Researcher: The surface our binder covers is made of helices, strands and loops, with exposed aromatic side chains and scattered charges. It belongs to a polymerase nucleotidyl transferase domain-containing protein from Myxococcota.

The target sequence is: MPLPPHVAASLARFRASLVARFEGRVRETTLFGSYARGEAHEDSDVDVLVVVDDLTESERREVMDLSWAADYADPDGEWAGLSPLPFSTADVARLRSLERRLWTEIARDGVPL

The starting 89-residue minibinder is: ELEELVEAMEKMMGEFYRDLQEYRYRLKTLDDDDEEEEEEEEKLDGFRGIFKYLFKLFKKAKSAGNEEGLKIVREGLLARYLGFLKFVQ

Here is the predicted structure of the unmutated complex.
Amino acid sequence: MPLPPHVAASLARFRASLVARFEGRVRETTLFGSYARGEAHEDSDVDVLVVVDDLTESERREVMDLSWAADYADPDGEWAGLSPLPFSTADVARLRSLERRLWTEIARDGVPL
Amino acid sequence: ELEELVEAMEKMMGEFYRDLQEYRYRLKTLDDDDEEEEEEEEKLDGFRGIFKYLFKLFKKAKSAGNEEGLKIVREGLLARYLGFLKFVQ
Repeated sequence: MPLPPHVAASLARFRASLVARFEGRVRETTLFGSYARGEAHEDSDVDVLVVVDDLTESERREVMDLSWAADYADPDGEWAGLSPLPFSTADVARLRSLERRLWTEIARDGVPL
Repeated sequence: ELEELVEAMEKMMGEFYRDLQEYRYRLKTLDDDDEEEEEEEEKLDGFRGIFKYLFKLFKKAKSAGNEEGLKIVREGLLARYLGFLKFVQ
């Protein structure tokens, strides 16, 4: 599924920043939501599951700051609207076992980045 | 002076963005109450849309060096951020 160039660029910057900050702790980055389904429009968020080993509450907020920085860095001033959902590996394992709507959606539509 | 205004607005937008995403995280990780959760998500989407709009206005004013435009956007940004903080309270 081709993404708009500025969305792809913002995702690339975001993923690079996650790897730089968390190194080998990054276990998964998965696109989901309307972009993963090919249903996105101009105002759609770019939904990204982010799984990091032993992610703390403060580190979760850092992931959100990294997504802001990735969007803001666009050289043409475009805005992708990155919307990370950051979880620890343990939390994802637990939440998937609860069969919530979100995790069914990610299992159905998710696209590994 | 203009640079200081831009930097202050960038910080506020980053903080607002982070708080919006934190609230979304909380909604997505709590047990579902389908009808109430849907209403909260719609309200959150409203705030996210307003943020995108204000950010577009900010970028236009910044690139034009339009200090008066930046100040107008700042007033809107502050009002909407305070409204959001009250909403999540």

Modeller: All structures and effects on binding here come from prediction, not laboratory measurement. The binder's first helix lies along target Arg60, Met64 and the strand from Leu82 to Phe87. Both its helices meet target Trp68, Tyr72 and Trp79. Each trial is compared with the parent, the best design so far.

Researcher: Does Y25L, in the first helix, give the target a stronger partner?

Modeller: No, an equivalent one is predicted, so the parent stays. Binder Tyr25 rests against target Arg60, Met64, Pro86 and Phe87. Leucine keeps those neighbours and adds Leu85, suggesting that a sizeable hydrophobic group serves without a ring.

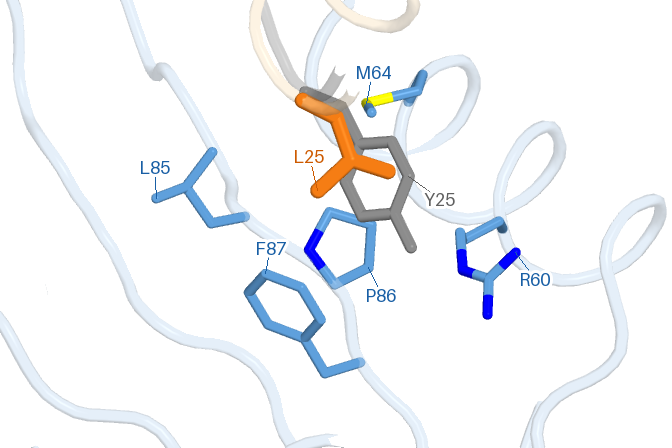
Y25L beside target Arg60, Met64 and Phe87, with the old side chain gray, the new one orange and target residues blue. Only one of the repeated predictions is pictured each time, with dashes for its possible hydrogen bonds; the text follows the consensus of the predictions, so the two can differ.

Researcher: What do E10D, F51L and K56M together do to binding?

Modeller: Decline, as predicted. In the first helix, the shorter Asp10 loses the hydrogen bond to target Tyr72. In the second, Leu51 keeps target Trp79 but loses Trp68, and Met56 gives up the salt bridge to target Glu42. No replacement can be blamed alone.

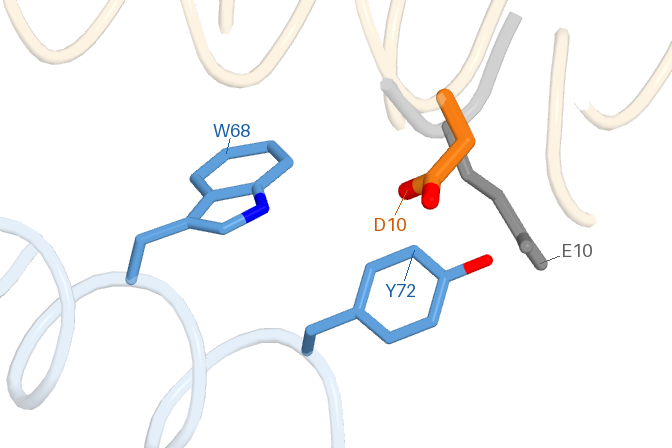
E10D with target Trp68 and Tyr72.

Researcher: Is Y25A harmful or helpful to the complex?

Modeller: Very harmful in the model. Alanine only grazes target Met64 and Leu85, and the binder shifts position. Since leucine is tolerated, the site probably needs nonpolar bulk that a methyl group cannot supply.

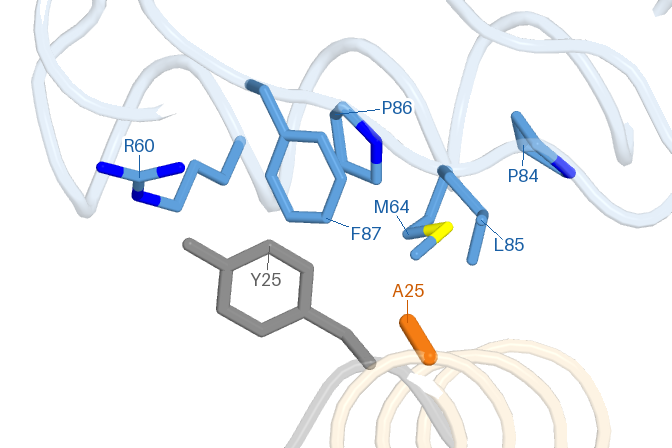
Y25A with target Arg60, Met64, Leu85 and Phe87.

Researcher: How does predicted affinity change with E22Q?

Modeller: It holds steady. Binder Glu22, in the first helix, forms a salt bridge with target Arg60. Glutamine instead leans on target Met64, while binder Tyr25 gains a hydrogen bond to Arg60. The charge seems dispensable.

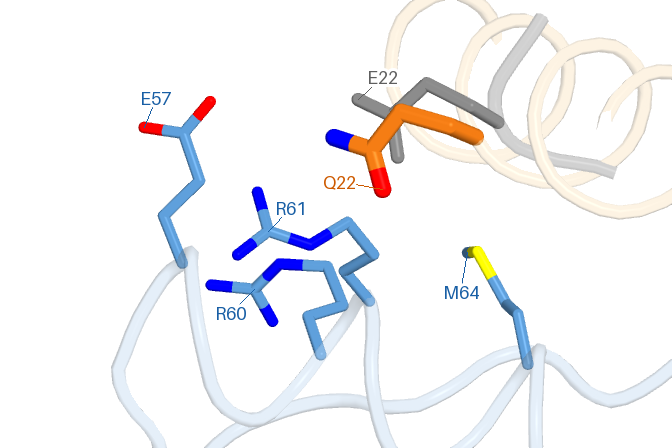
E22Q with target Arg60, Arg61 and Met64.

Researcher: Which way does its neighbour's replacement, Q21Y, shift affinity?

Modeller: Sharply downward, by prediction. Binder Gln21 fits against target Met64 and Ser83 and hydrogen-bonds to the backbone of Leu82. With tyrosine, the model finds no reliable placement for the binder. The ring may be too large for this spot.

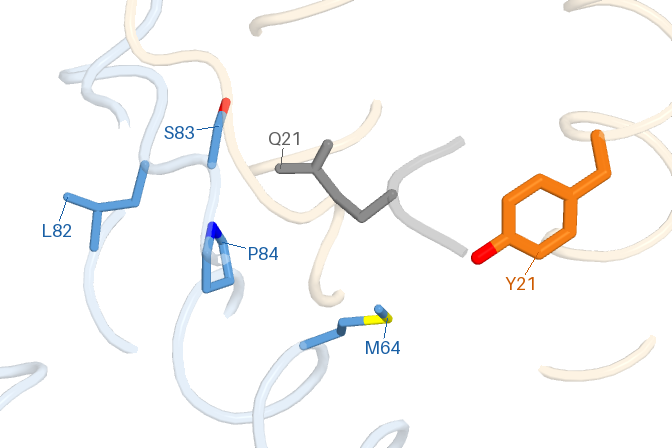
Q21Y laid onto the parent's pose, with target Met64, Leu82 and Ser83.

Researcher: Does K62L, in the second helix, make a stronger partner?

Modeller: No, a comparable one is expected. Binder Lys62 hydrogen-bonds to target Tyr72, while leucine makes no lasting contact. That bond apparently adds little.

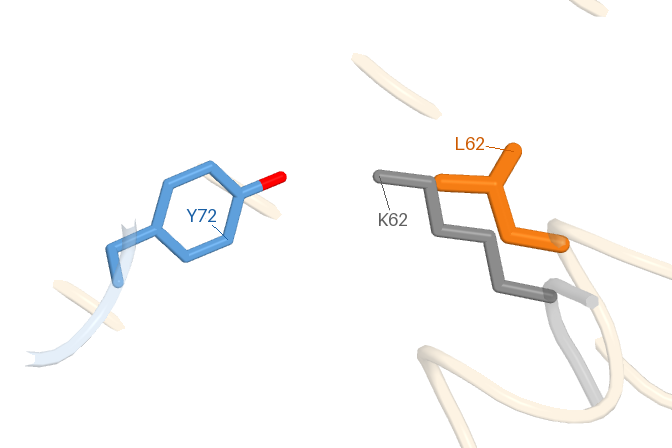
K62L with target Tyr72.

Researcher: Give me a verdict on the effect of R24M on binding.

Modeller: Decline, in the prediction. From the first helix, binder Arg24 forms a salt bridge with target Asp47, hydrogen-bonds to the Ser83 backbone and lies against Leu85. Methionine keeps none of this. The site likely wants both arginine's reach and its charged, hydrogen-donating tip.

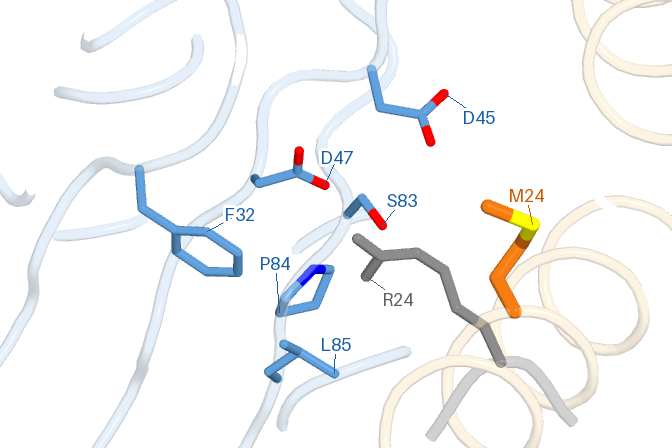
R24M with target Asp47, Ser83 and Leu85.

Researcher: Does D32T, in the loop between the helices, harm or help?

Modeller: Neither; it is modelled as roughly neutral. Binder Asp32's salt bridge to target Arg100 gives way to a backbone hydrogen bond with the same residue, which may compensate.

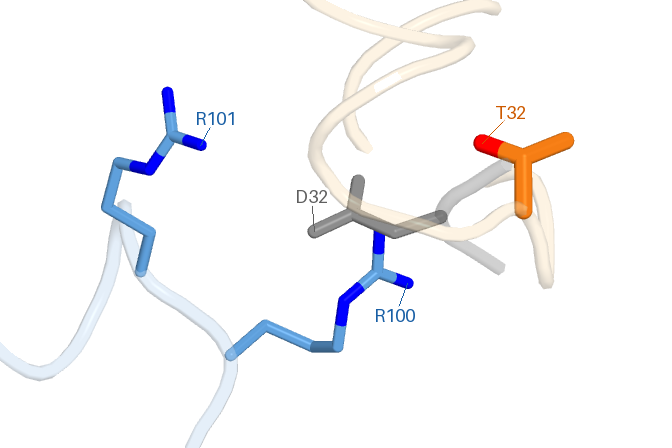
D32T with target Arg100 and Arg101.

Researcher: What happens to predicted affinity with D31S, F55M and K56R?

Modeller: It falls steeply, and the binding arrangement becomes uncertain. In the parent, Asp31 only brushes target Arg100, Lys56 pairs with target Glu42, and Phe55 sits among target Trp68, Tyr72 and Trp79. Disturbing that aromatic cluster is a plausible cause, but this trial cannot separate the replacements.

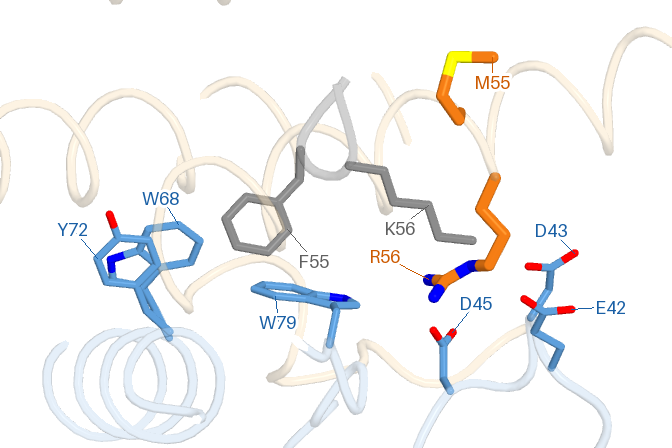
F55M and K56R laid onto the parent's pose, with target Glu42, Trp68, Tyr72 and Trp79.

Researcher: In which direction do E10S, R24H and F55L move affinity?

Modeller: Downward; computed affinity drops. Ser10 loses the hydrogen bond to target Tyr72. His24 still reaches target Ser83 and Leu85 but not Asp47, and Leu55 retains only target Trp79. The result fits that of R24M, though any of these losses could contribute.

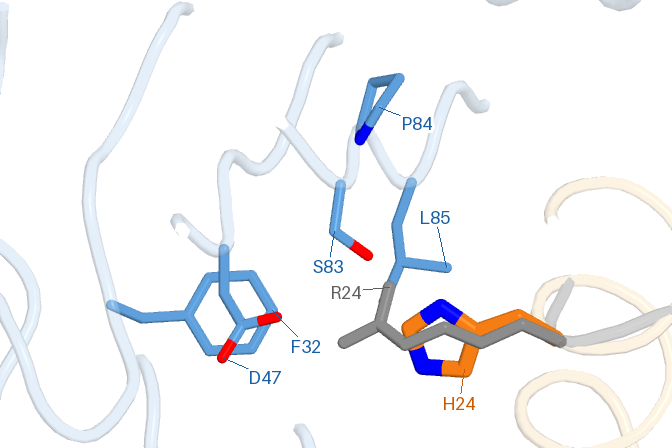
R24H with target Asp47, Ser83 and Leu85.

Researcher: Does the target get a stronger partner with E22M?

Modeller: Yes, a stronger one is predicted, and it becomes the parent. The salt bridge to target Arg60 goes, and methionine lies across target Arg60, Arg61 and Met64. Arginine has a hydrocarbon stem beneath its charge, so these residues can offer a greasy surface. Binder Tyr25 gains a hydrogen bond to Arg60, but it also does so with the neutral E22Q, so methionine's packing is the likelier cause.

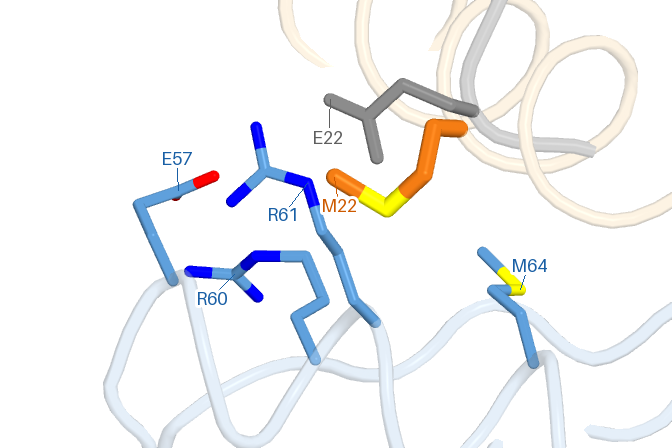
E22M with target Arg60, Arg61 and Met64.

Researcher: How do D31Y, K52F and K62I affect binding?

Modeller: Unchanged, the model says. Tyr31 gains a backbone hydrogen bond to target Arg100. Phe52, in the second helix, stays against target Trp79 but loses lysine's salt bridge to Asp45, and Ile62 lets go of target Tyr72. These effects may be small or may cancel.

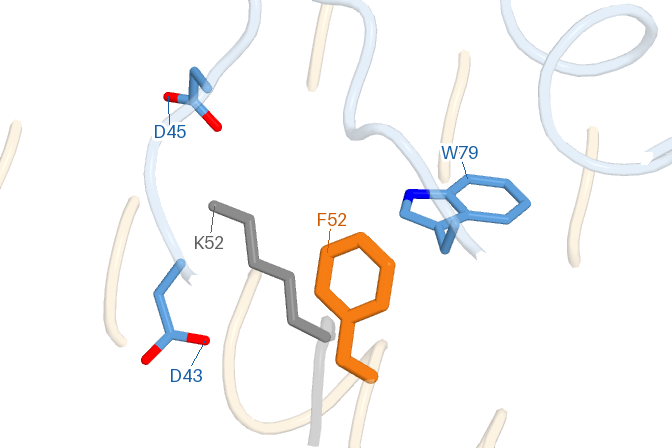
K52F with target Asp45 and Trp79.

Researcher: Are R26Q, K28L and K62R together harmful or helpful?

Modeller: Neither, by prediction. In the first helix, Gln26 removes a positive charge near target Arg61, and Leu28 touches target Leu85 as lysine does. Arg62 preserves the bond to target Tyr72. Easing the apparent repulsion brings no net gain in this combination.

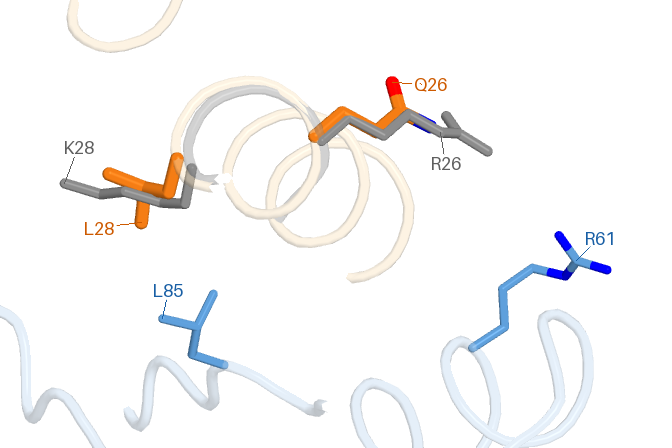
K28L and R26Q with target Arg61 and Leu85.

Researcher: How does predicted affinity respond to E10D, Q21E and K62I?

Modeller: It falls. Asp10 and Ile62 both lose hydrogen bonds to target Tyr72. Glu21 still contacts target Met64 and Ser83 but loses the bond to the Leu82 backbone, probably because it lacks glutamine's amide donor. Position 62 tolerates change elsewhere, so suspicion falls on positions 10 and 21.

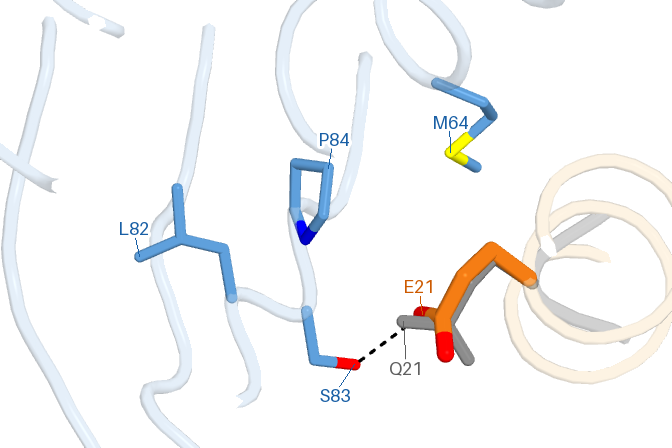
Q21E with target Met64, Leu82 and Ser83.

Researcher: Which way does F55I push affinity?

Modeller: Neither way; it is expected to stay level, and the parent stands. Isoleucine keeps target Trp68 and Trp79 but leaves Tyr72, which binder Phe58 now touches. An aromatic ring thus seems unnecessary at position 55.

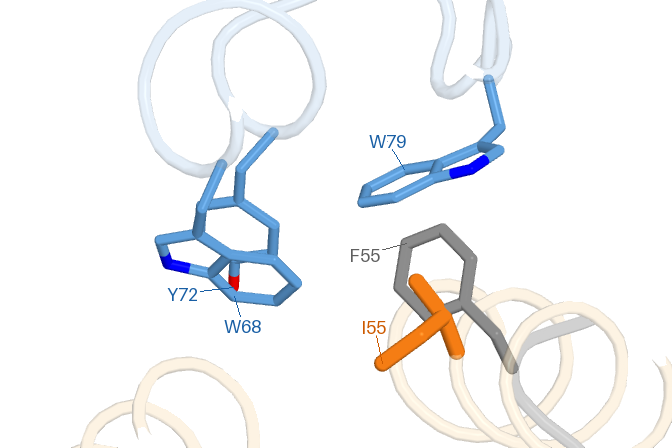
F55I with target Trp68, Tyr72 and Trp79.

Researcher: Do D32E, F55I and K59L together make a stronger partner?

Modeller: Yes, in the prediction, and all three pass into the new parent. Glu32 only skims target Arg100, and Ile55 again meets both target tryptophans. In the second helix, Leu59 trades lysine's hydrogen bond to the target Gly77 backbone for nonpolar contact with Tyr72 and Trp79. With F55I neutral alone, leucine covering those rings is an attractive explanation, but K59L is not isolated.

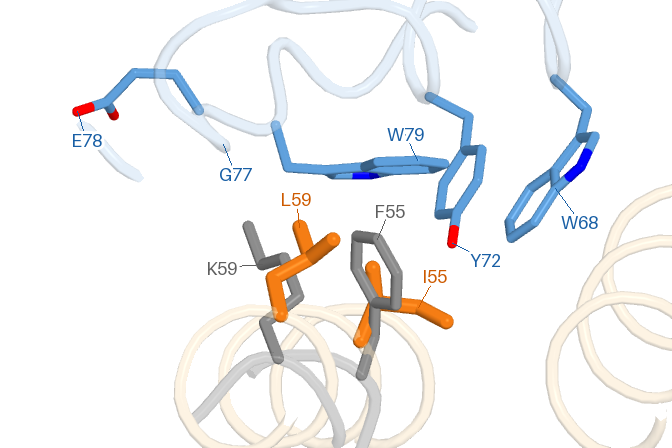
F55I and K59L with target Trp68, Tyr72, Gly77 and Trp79.

Researcher: What is the effect of K52N on binding?

Modeller: None, as modelled. Binder Lys52 has a salt bridge to target Asp45 and a hydrogen bond to the Asp43 backbone. Asparagine hydrogen-bonds to target Asp45 and Trp79 instead, apparently an even exchange.

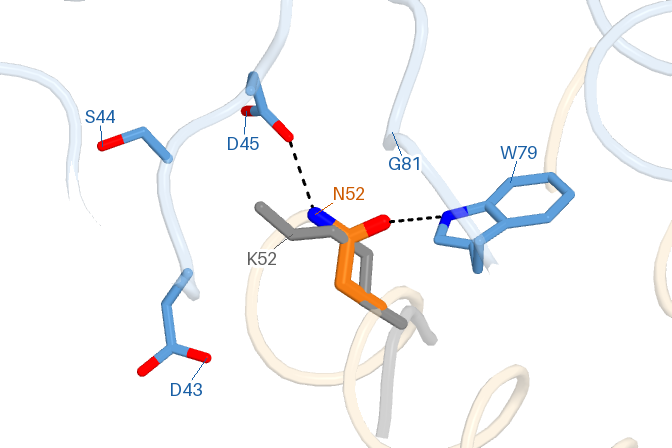
K52N with target Asp43, Asp45 and Trp79.

Researcher: Is G14A, in the first helix, harmful or helpful?

Modeller: Neither; the prediction is about level. Glycine scarcely reaches target Trp68, whereas alanine's methyl group rests on it. Alanine also generally suits helices, so the contacts do not explain the lack of gain.

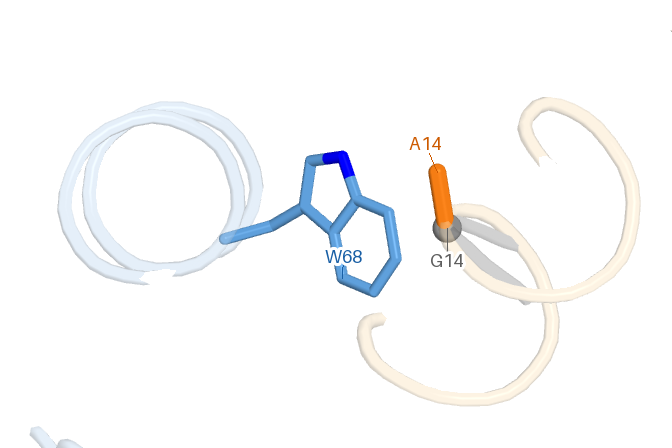
G14A with target Trp68.

Researcher: Which design comes out best overall?

Modeller: The parent carrying E22M, D32E, F55I and K59L. It is predicted to bind far better than the start, with a confidently modelled interface.

Its sequence is: ELEELVEAMEKMMGEFYRDLQMYRYRLKTLDEDDEEEEEEEEKLDGFRGIFKYLIKLFLKAKSAGNEEGLKIVREGLLARYLGFLKFVQ

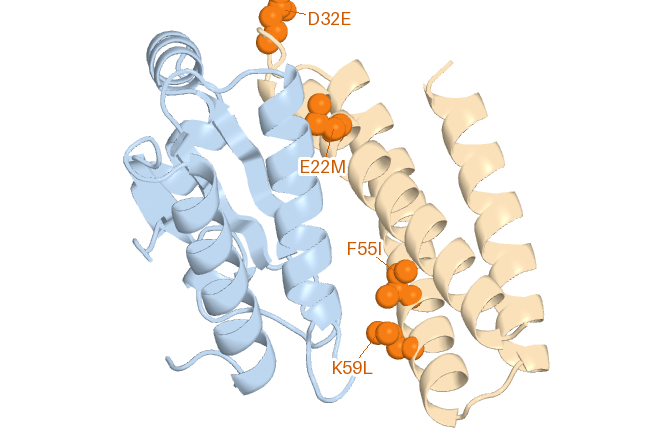
The final complex, target pale blue and binder pale orange, with side chains that differ from the start as orange spheres.

Researcher: What does this target want from a binder?

Modeller: The predictions favor nonpolar cover on two patches. Against target Arg60, Arg61, Met64 and Phe87, they favor methionine at binder position 22 and a bulky residue, tyrosine or leucine, at 25. Against target Trp68, Tyr72 and Trp79, the best design offers Phe51, Ile55, Phe58 and Leu59, along with Met13 and Tyr17, though none is shown individually to raise predicted affinity.

Between the patches, they favor precise polar contacts: binder Gln21 to the target Leu82 backbone, and binder Arg24 to target Asp47 and Ser83. Binder Glu10 seems worth keeping, although it changes only alongside other replacements. Positions 32, 52 and 62 look permissive. The predictions argue against a tiny side chain at 25, a large ring at 21, and giving up the arginine at 24.